The target is barstar, the ribonuclease (barnase) inhibitor, from Lachnospira.

Target sequence: MQKYSHTLTIDGNNFNDLEGFYNEIARVFTDGSFPIGHNLDALNDLLIGGNGVYKVGEPVLIRWENANKSKIDLGYNATANYYDSRMKKCHPSNRAIFQKNLDDAKSYTGDTLFDIICKMLDQNKDLIHNCNLVLL

Starting binder sequence: DRNLEIAAHRLRATGFGEDEDDPIFKEIKKVKEENGLDVNGPLSDRKYLKRALEIMIENFPKYKKHYEEILDLL

All structures and binding outcomes described here are predictions, and none has been measured.

The first step combines I6S, H66N and Y67R, which are predicted to make the binder much looser than its parent, the best design so far. In the parent, binder Ile6 rests against target Val56, binder His66 meets target Phe34 and Asn51, and binder Tyr67 grazes target Pro35. The variant cannot be placed reliably, but its more polar side chains may cover this largely nonpolar surface poorly.

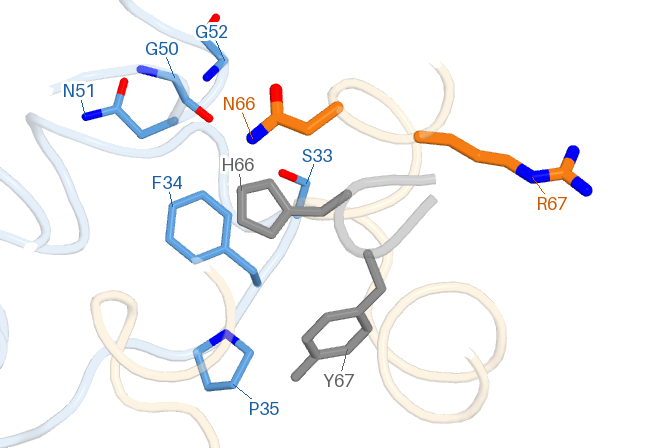
H66N and Y67R overlaid on the parent's pose near target Phe34, Pro35 and Asn51, with old side chains gray, new ones orange and target residues blue. Here and below, any dashes link polar atoms that lie close in one sampled model; the discussion ignores those that don't recur across predictions.

In terms of predicted binding, R10Y, E18P and D21P are a setback. They remove the side chains that hydrogen-bond to the target's Gly50 backbone and Asn39 and form a salt bridge with its Lys89, respectively. No dependable pose emerges, and the prolines may also distort the binder's loop.

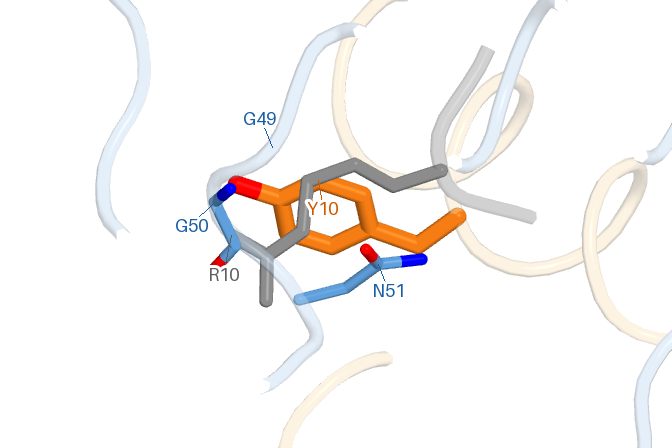
R10Y beside target Gly49, Gly50 and Asn51.

After A13L, T14E and H66I, the binder is predicted to bind more loosely. Its Ala13 sits against target Asp45 and Leu46, with a backbone hydrogen bond to target Gly37, while its Thr14 touches target Phe34 and Pro35. The new pose is uncertain, but leucine may crowd this close approach, and glutamate brings charge to a nonpolar patch.

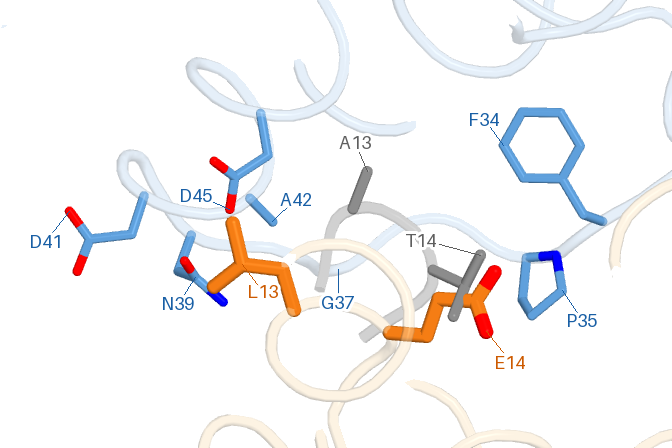
A13L and T14E overlaid on the parent's pose near target Phe34, Pro35, Gly37 and Asp45.

With I24V, Y63L and H66F, binding is expected to decrease. Binder Ile24, Tyr63 and His66 together cover the target loop from Ser33 to Pro35. All the replacements are hydrophobic, yet the variant finds no reliable pose, suggesting that shape matters here as well.

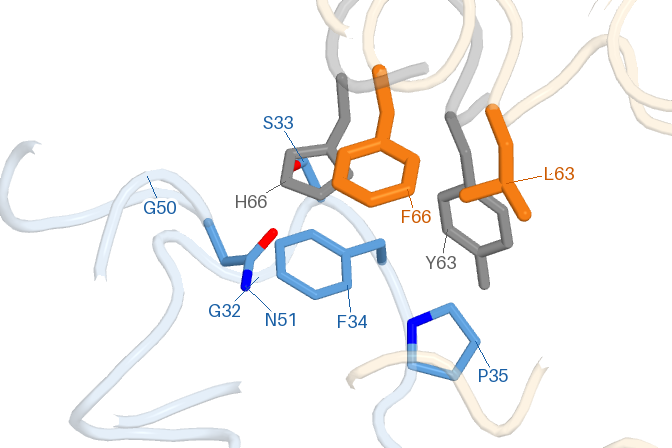
Y63L and H66F beside target Ser33, Phe34 and Pro35.

H9K, E18Y and I24L are predicted to make the binder much tighter. In the first helix, binder Lys9 retains histidine's contacts with target Asp45 and Ile48 but turns the hydrogen bond to Asp45 into a salt bridge. In the following loop, binder Tyr18 gives up glutamate's contact with target Gly37 and hydrogen bond to Asn39, instead lying across the target's Asn39, Asp41 and Ala42 and hydrogen-bonding to its Asp45. Binder Leu24 still touches target Pro35, although binder Phe25 leaves target Ile36. Adding a positive charge and removing a negative one plausibly suits this acidic surface, though no replacement can be credited alone. This variant becomes the parent.

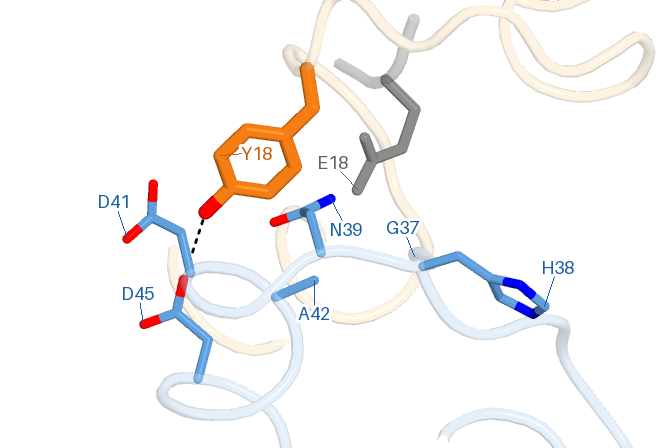
E18Y beside target Asn39, Asp41, Ala42 and Asp45.

R10N, R12H and A13L are a large loss in predicted binding and leave no trustworthy pose. The binder gives up the arginines that reach the target's Gly50 backbone and form a salt bridge with its Asp45. The shorter replacements may span neither gap, while leucine again enlarges position 13.

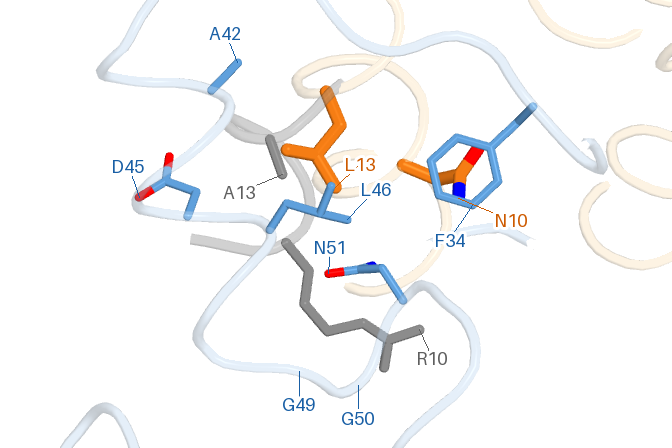
A13L and R10N near target Asp45, Leu46 and Gly50.

After R12N, A13K and D21E, the binder is predicted to bind far more loosely. The pose shifts, and none of the new residues holds a lasting contact. Binder Arg10 leaves target Gly50 to pair with Asp45, while binder Ile6 and Lys9 lose target Val56 and Ile48. A lysine too large for the alanine's site could explain the displacement, as could the loss of binder Arg12.

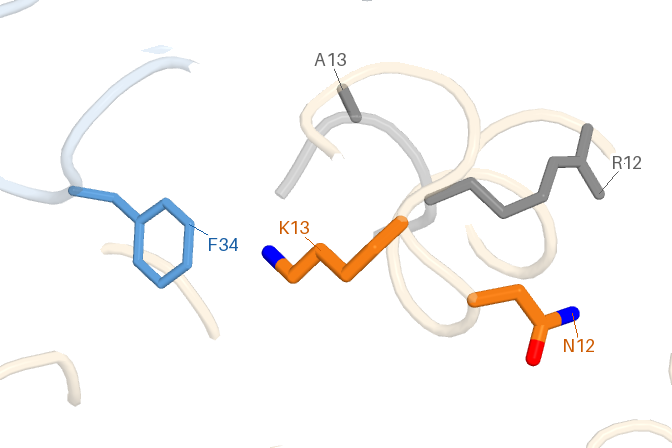
A13K and R12N near target Phe34, with the parent overlaid on the new pose.

Binding is expected to fall sharply with R2S, R12I and Y63H. Binder Arg2 only brushes target Leu127, so the likelier costs are the salt bridge from position 12 to target Asp45 and the tyrosine ring covering target Phe34 and Pro35. The pose is too uncertain to confirm this.

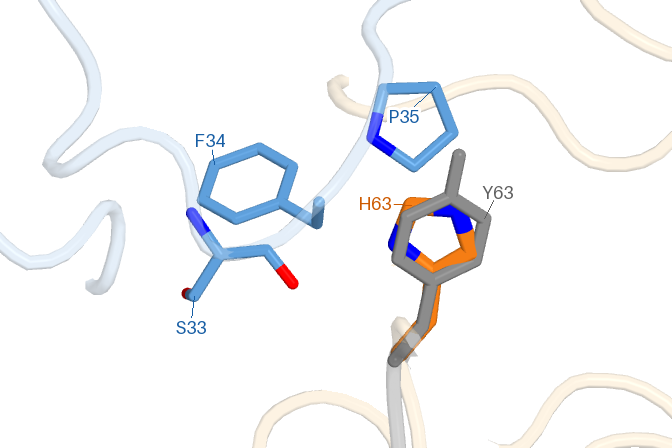
Y63H overlaid on the parent's pose beside target Ser33, Phe34 and Pro35.

K9H, K30R and N40S are predicted to make a much looser binder. Binder His9 touches target Ile48 and Ile128 but offers Asp45 a hydrogen bond in place of a salt bridge, and positions 30 and 40 remain off the interface. Binder Arg10 and Ala13 gain contact with target Asn51, while Ala13 loses target Gly37 and Leu46 and binder Tyr18 loses target Asn39. The new contacts apparently do not compensate.

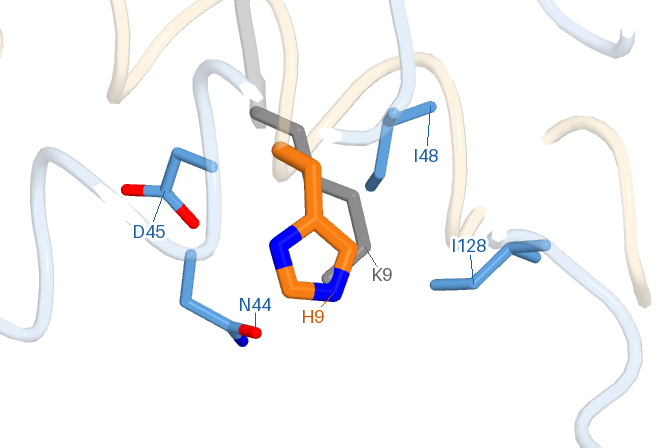
K9H among target Asn44, Asp45, Ile48 and Ile128.

For predicted binding, R2L, K9H and K32M are a setback. Binder Leu2 settles against target Leu127, which arginine only skimmed, and position 32 stays clear of the target. Binder His9 again trades the salt bridge with target Asp45 for a hydrogen bond. The recurrence suggests that charge at position 9 matters more than histidine's added contact with target Ile128.

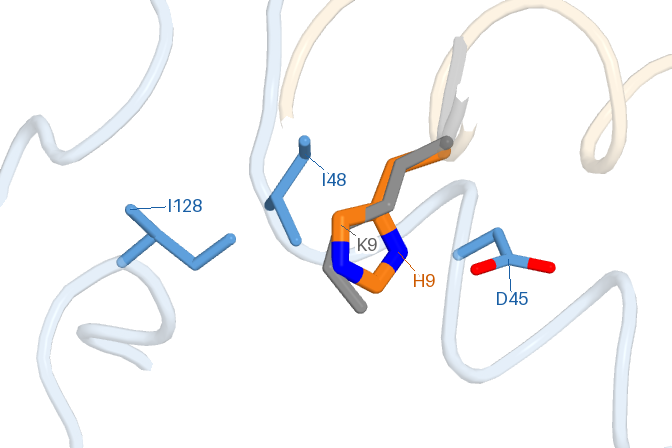
K9H beside target Asp45, Ile48 and Ile128.

After A13R, Y18H and L24Y, the binder is expected to bind much more weakly, and its placement is unresolved. Arginine, like leucine and lysine, may be too bulky for the alanine's site against target Asp45 and Leu46. Histidine may also fall short of tyrosine's reach to target Asp45, and the new ring at position 24 may crowd target Pro35.

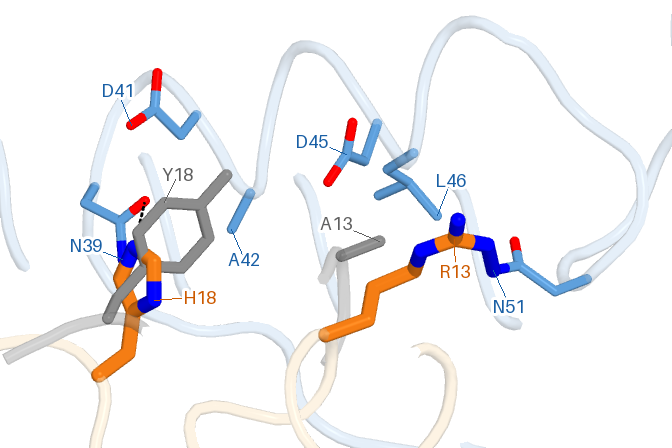
A13R and Y18H near target Asn39, Asp41, Asp45 and Leu46.

With R12K, E20Q and Y63N, binding is expected to drop steeply, and no convincing pose remains. Lysine preserves the charge facing target Asp45 but lacks arginine's forked hydrogen-bonding group. The loss could equally arise at binder position 20, which touches target Asn39, or from removing the ring over target Phe34 and Pro35.

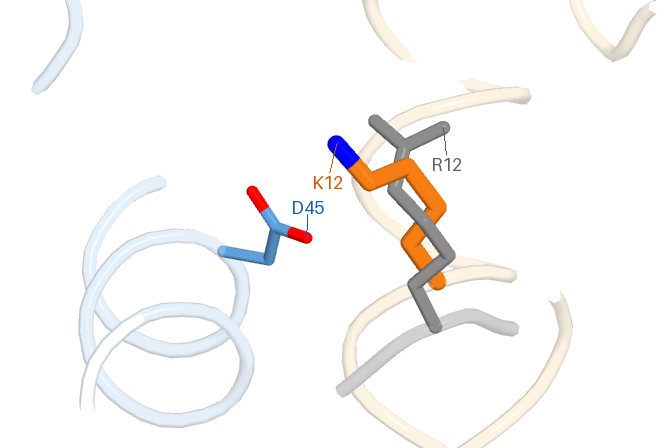
R12K beside target Asp45.

R2A, F25L and H66N are predicted to loosen binding greatly, leaving the pose undetermined. Binder Arg2 is peripheral and Phe25 no longer holds the target, whereas binder His66 lies against target Phe34. Losing that ring may matter, although the phenylalanine could also support the binder's own fold.

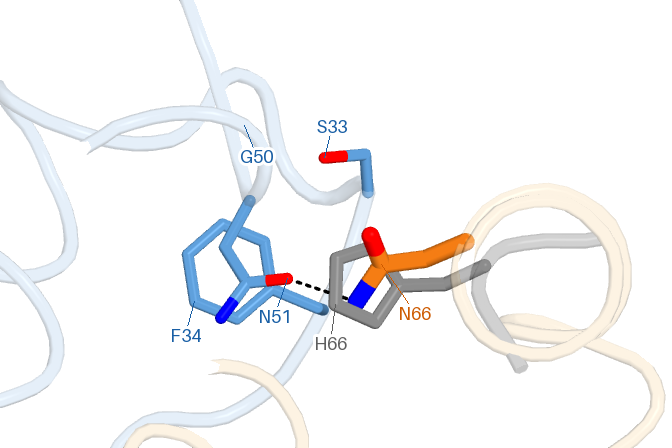
H66N near target Ser33, Phe34 and Asn51.

In predicted binding, R2K, T14M and K47E are a major loss. Of the original residues, only binder Thr14 has a firm contact, against target Phe34 and Pro35. No pose is reliable, but methionine, like glutamate earlier, may be too long here, and K47E makes the binder more negative toward an acidic site.

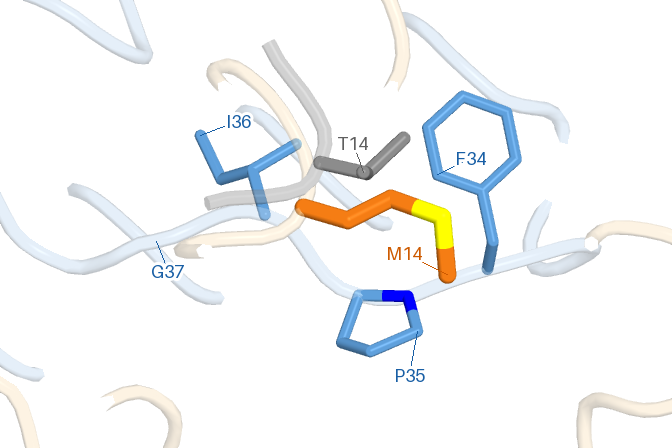
T14M beside target Phe34, Pro35, Ile36 and Gly37.

After K30R, K32M and E68K, the binder is predicted to bind more tightly. These positions, in its second and fourth helices, have no lasting target contact before or after, so their contacts do not explain the gain. A more positive net charge or a steadier fold may contribute. K30R and K32M each appeared earlier in variants predicted to be weaker, both times alongside K9H, which adds to the suspicion against that replacement. K30R, K32M and E68K are all carried into the new parent.

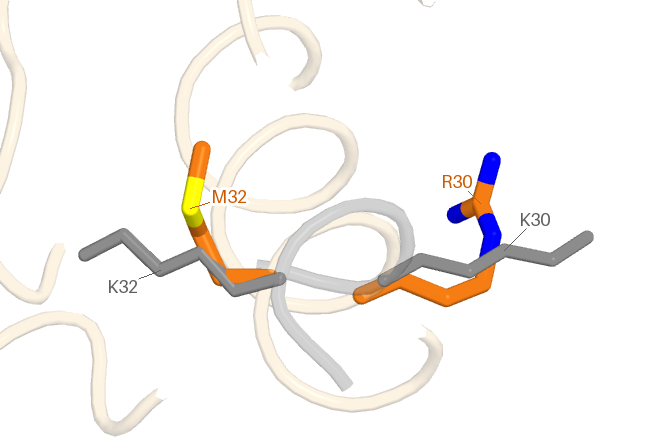
K30R and K32M, with no target residue close enough to be drawn.

With R2Q, K62E and H66I, binding is expected to decrease greatly. Binder Arg2, which in this parent hydrogen-bonds to the backbone of target Leu127, gives way to a glutamine with no stable contact. Binder position 62 still grazes target Ser33, but with reversed charge. Binder Ile66 keeps target Phe34 and, along with binder Arg10, gains target Asn51, apparently without offsetting the lost bond or positive charge.

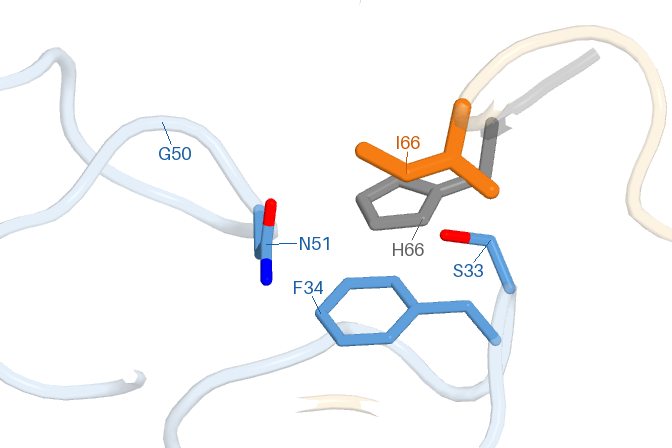
H66I near target Phe34, Gly50 and Asn51.

K9Q, L24I and Y63L are predicted to make the binder far looser, and it cannot be positioned with confidence. Glutamine cannot form lysine's salt bridge with target Asp45, while the other replacements reshape the cover over target Phe34 and Pro35. Isoleucine at position 24 did touch Pro35 in the starting binder, so the other changes seem likelier causes.

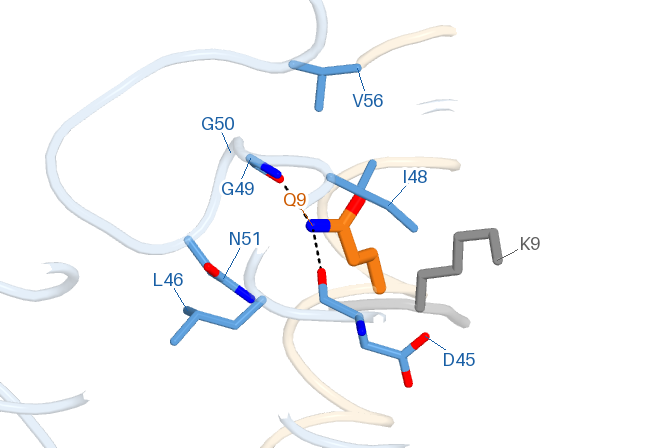
K9Q near target Asp45, Leu46 and Ile48.

K9G, Y18P and Y67H are a severe setback for predicted binding, with no credible pose. Glycine removes the side chain that engages target Asp45 and Ile48 and may destabilize the binder's helix. Proline removes the ring against target Asn39, while binder Tyr67 has only a faint contact with target Pro35 to lose.

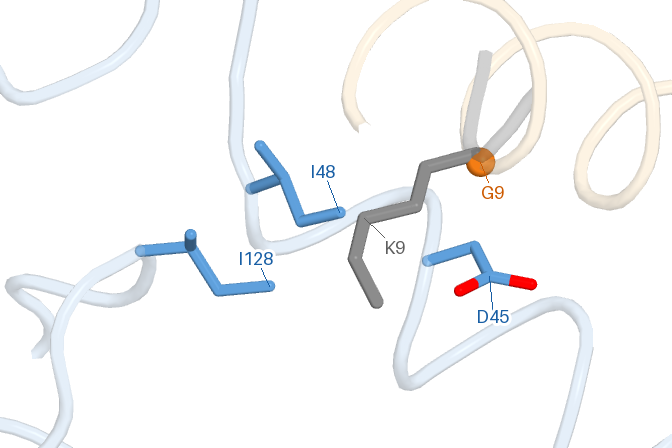
K9G beside target Asp45, Ile48 and Ile128.

The best design overall carries H9K, E18Y, I24L, K30R, K32M and E68K. It has a confidently modelled interface and is predicted to bind far better than the starting binder.

Final sequence: DRNLEIAAKRLRATGFGYDEDDPLFKEIKRVMEENGLDVNGPLSDRKYLKRALEIMIENFPKYKKHYKEILDLL

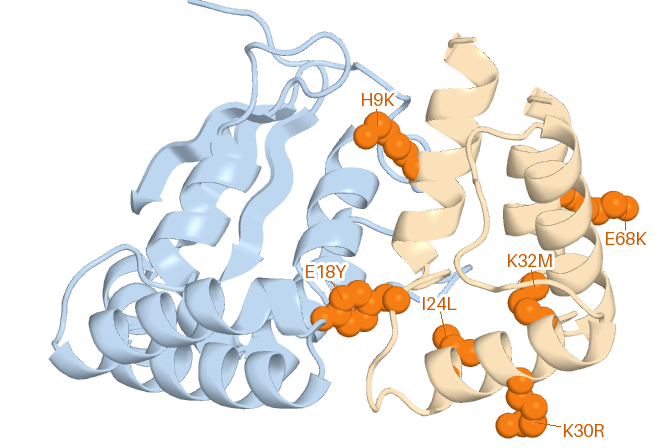
The final complex, with the target pale blue, the binder pale orange and side chains that differ from the start as orange spheres.

The predictions favor a binder that meets target Asp45 with positive side chains, Lys9 and Arg12, and keeps a small residue, Ala13, where its backbone bonds to target Gly37. Around this center, they favor binder Tyr18 against target Asn39, binder Ile6 against target Val56, arginines at 2 and 10 reaching the target backbone at Leu127 and Gly50, and binder Asp21 opposite target Lys89. The target's Phe34 and Pro35 appear best covered by a compact Thr14, an aliphatic Leu24 and the rings of Tyr63 and His66. Because replacements were always made together, each preference is an inference. The predictions disfavor bulk at binder positions 13 and 14, loss of charge at 9 or 12, proline in the contacting loop, and replacement of the rings at 63 and 66.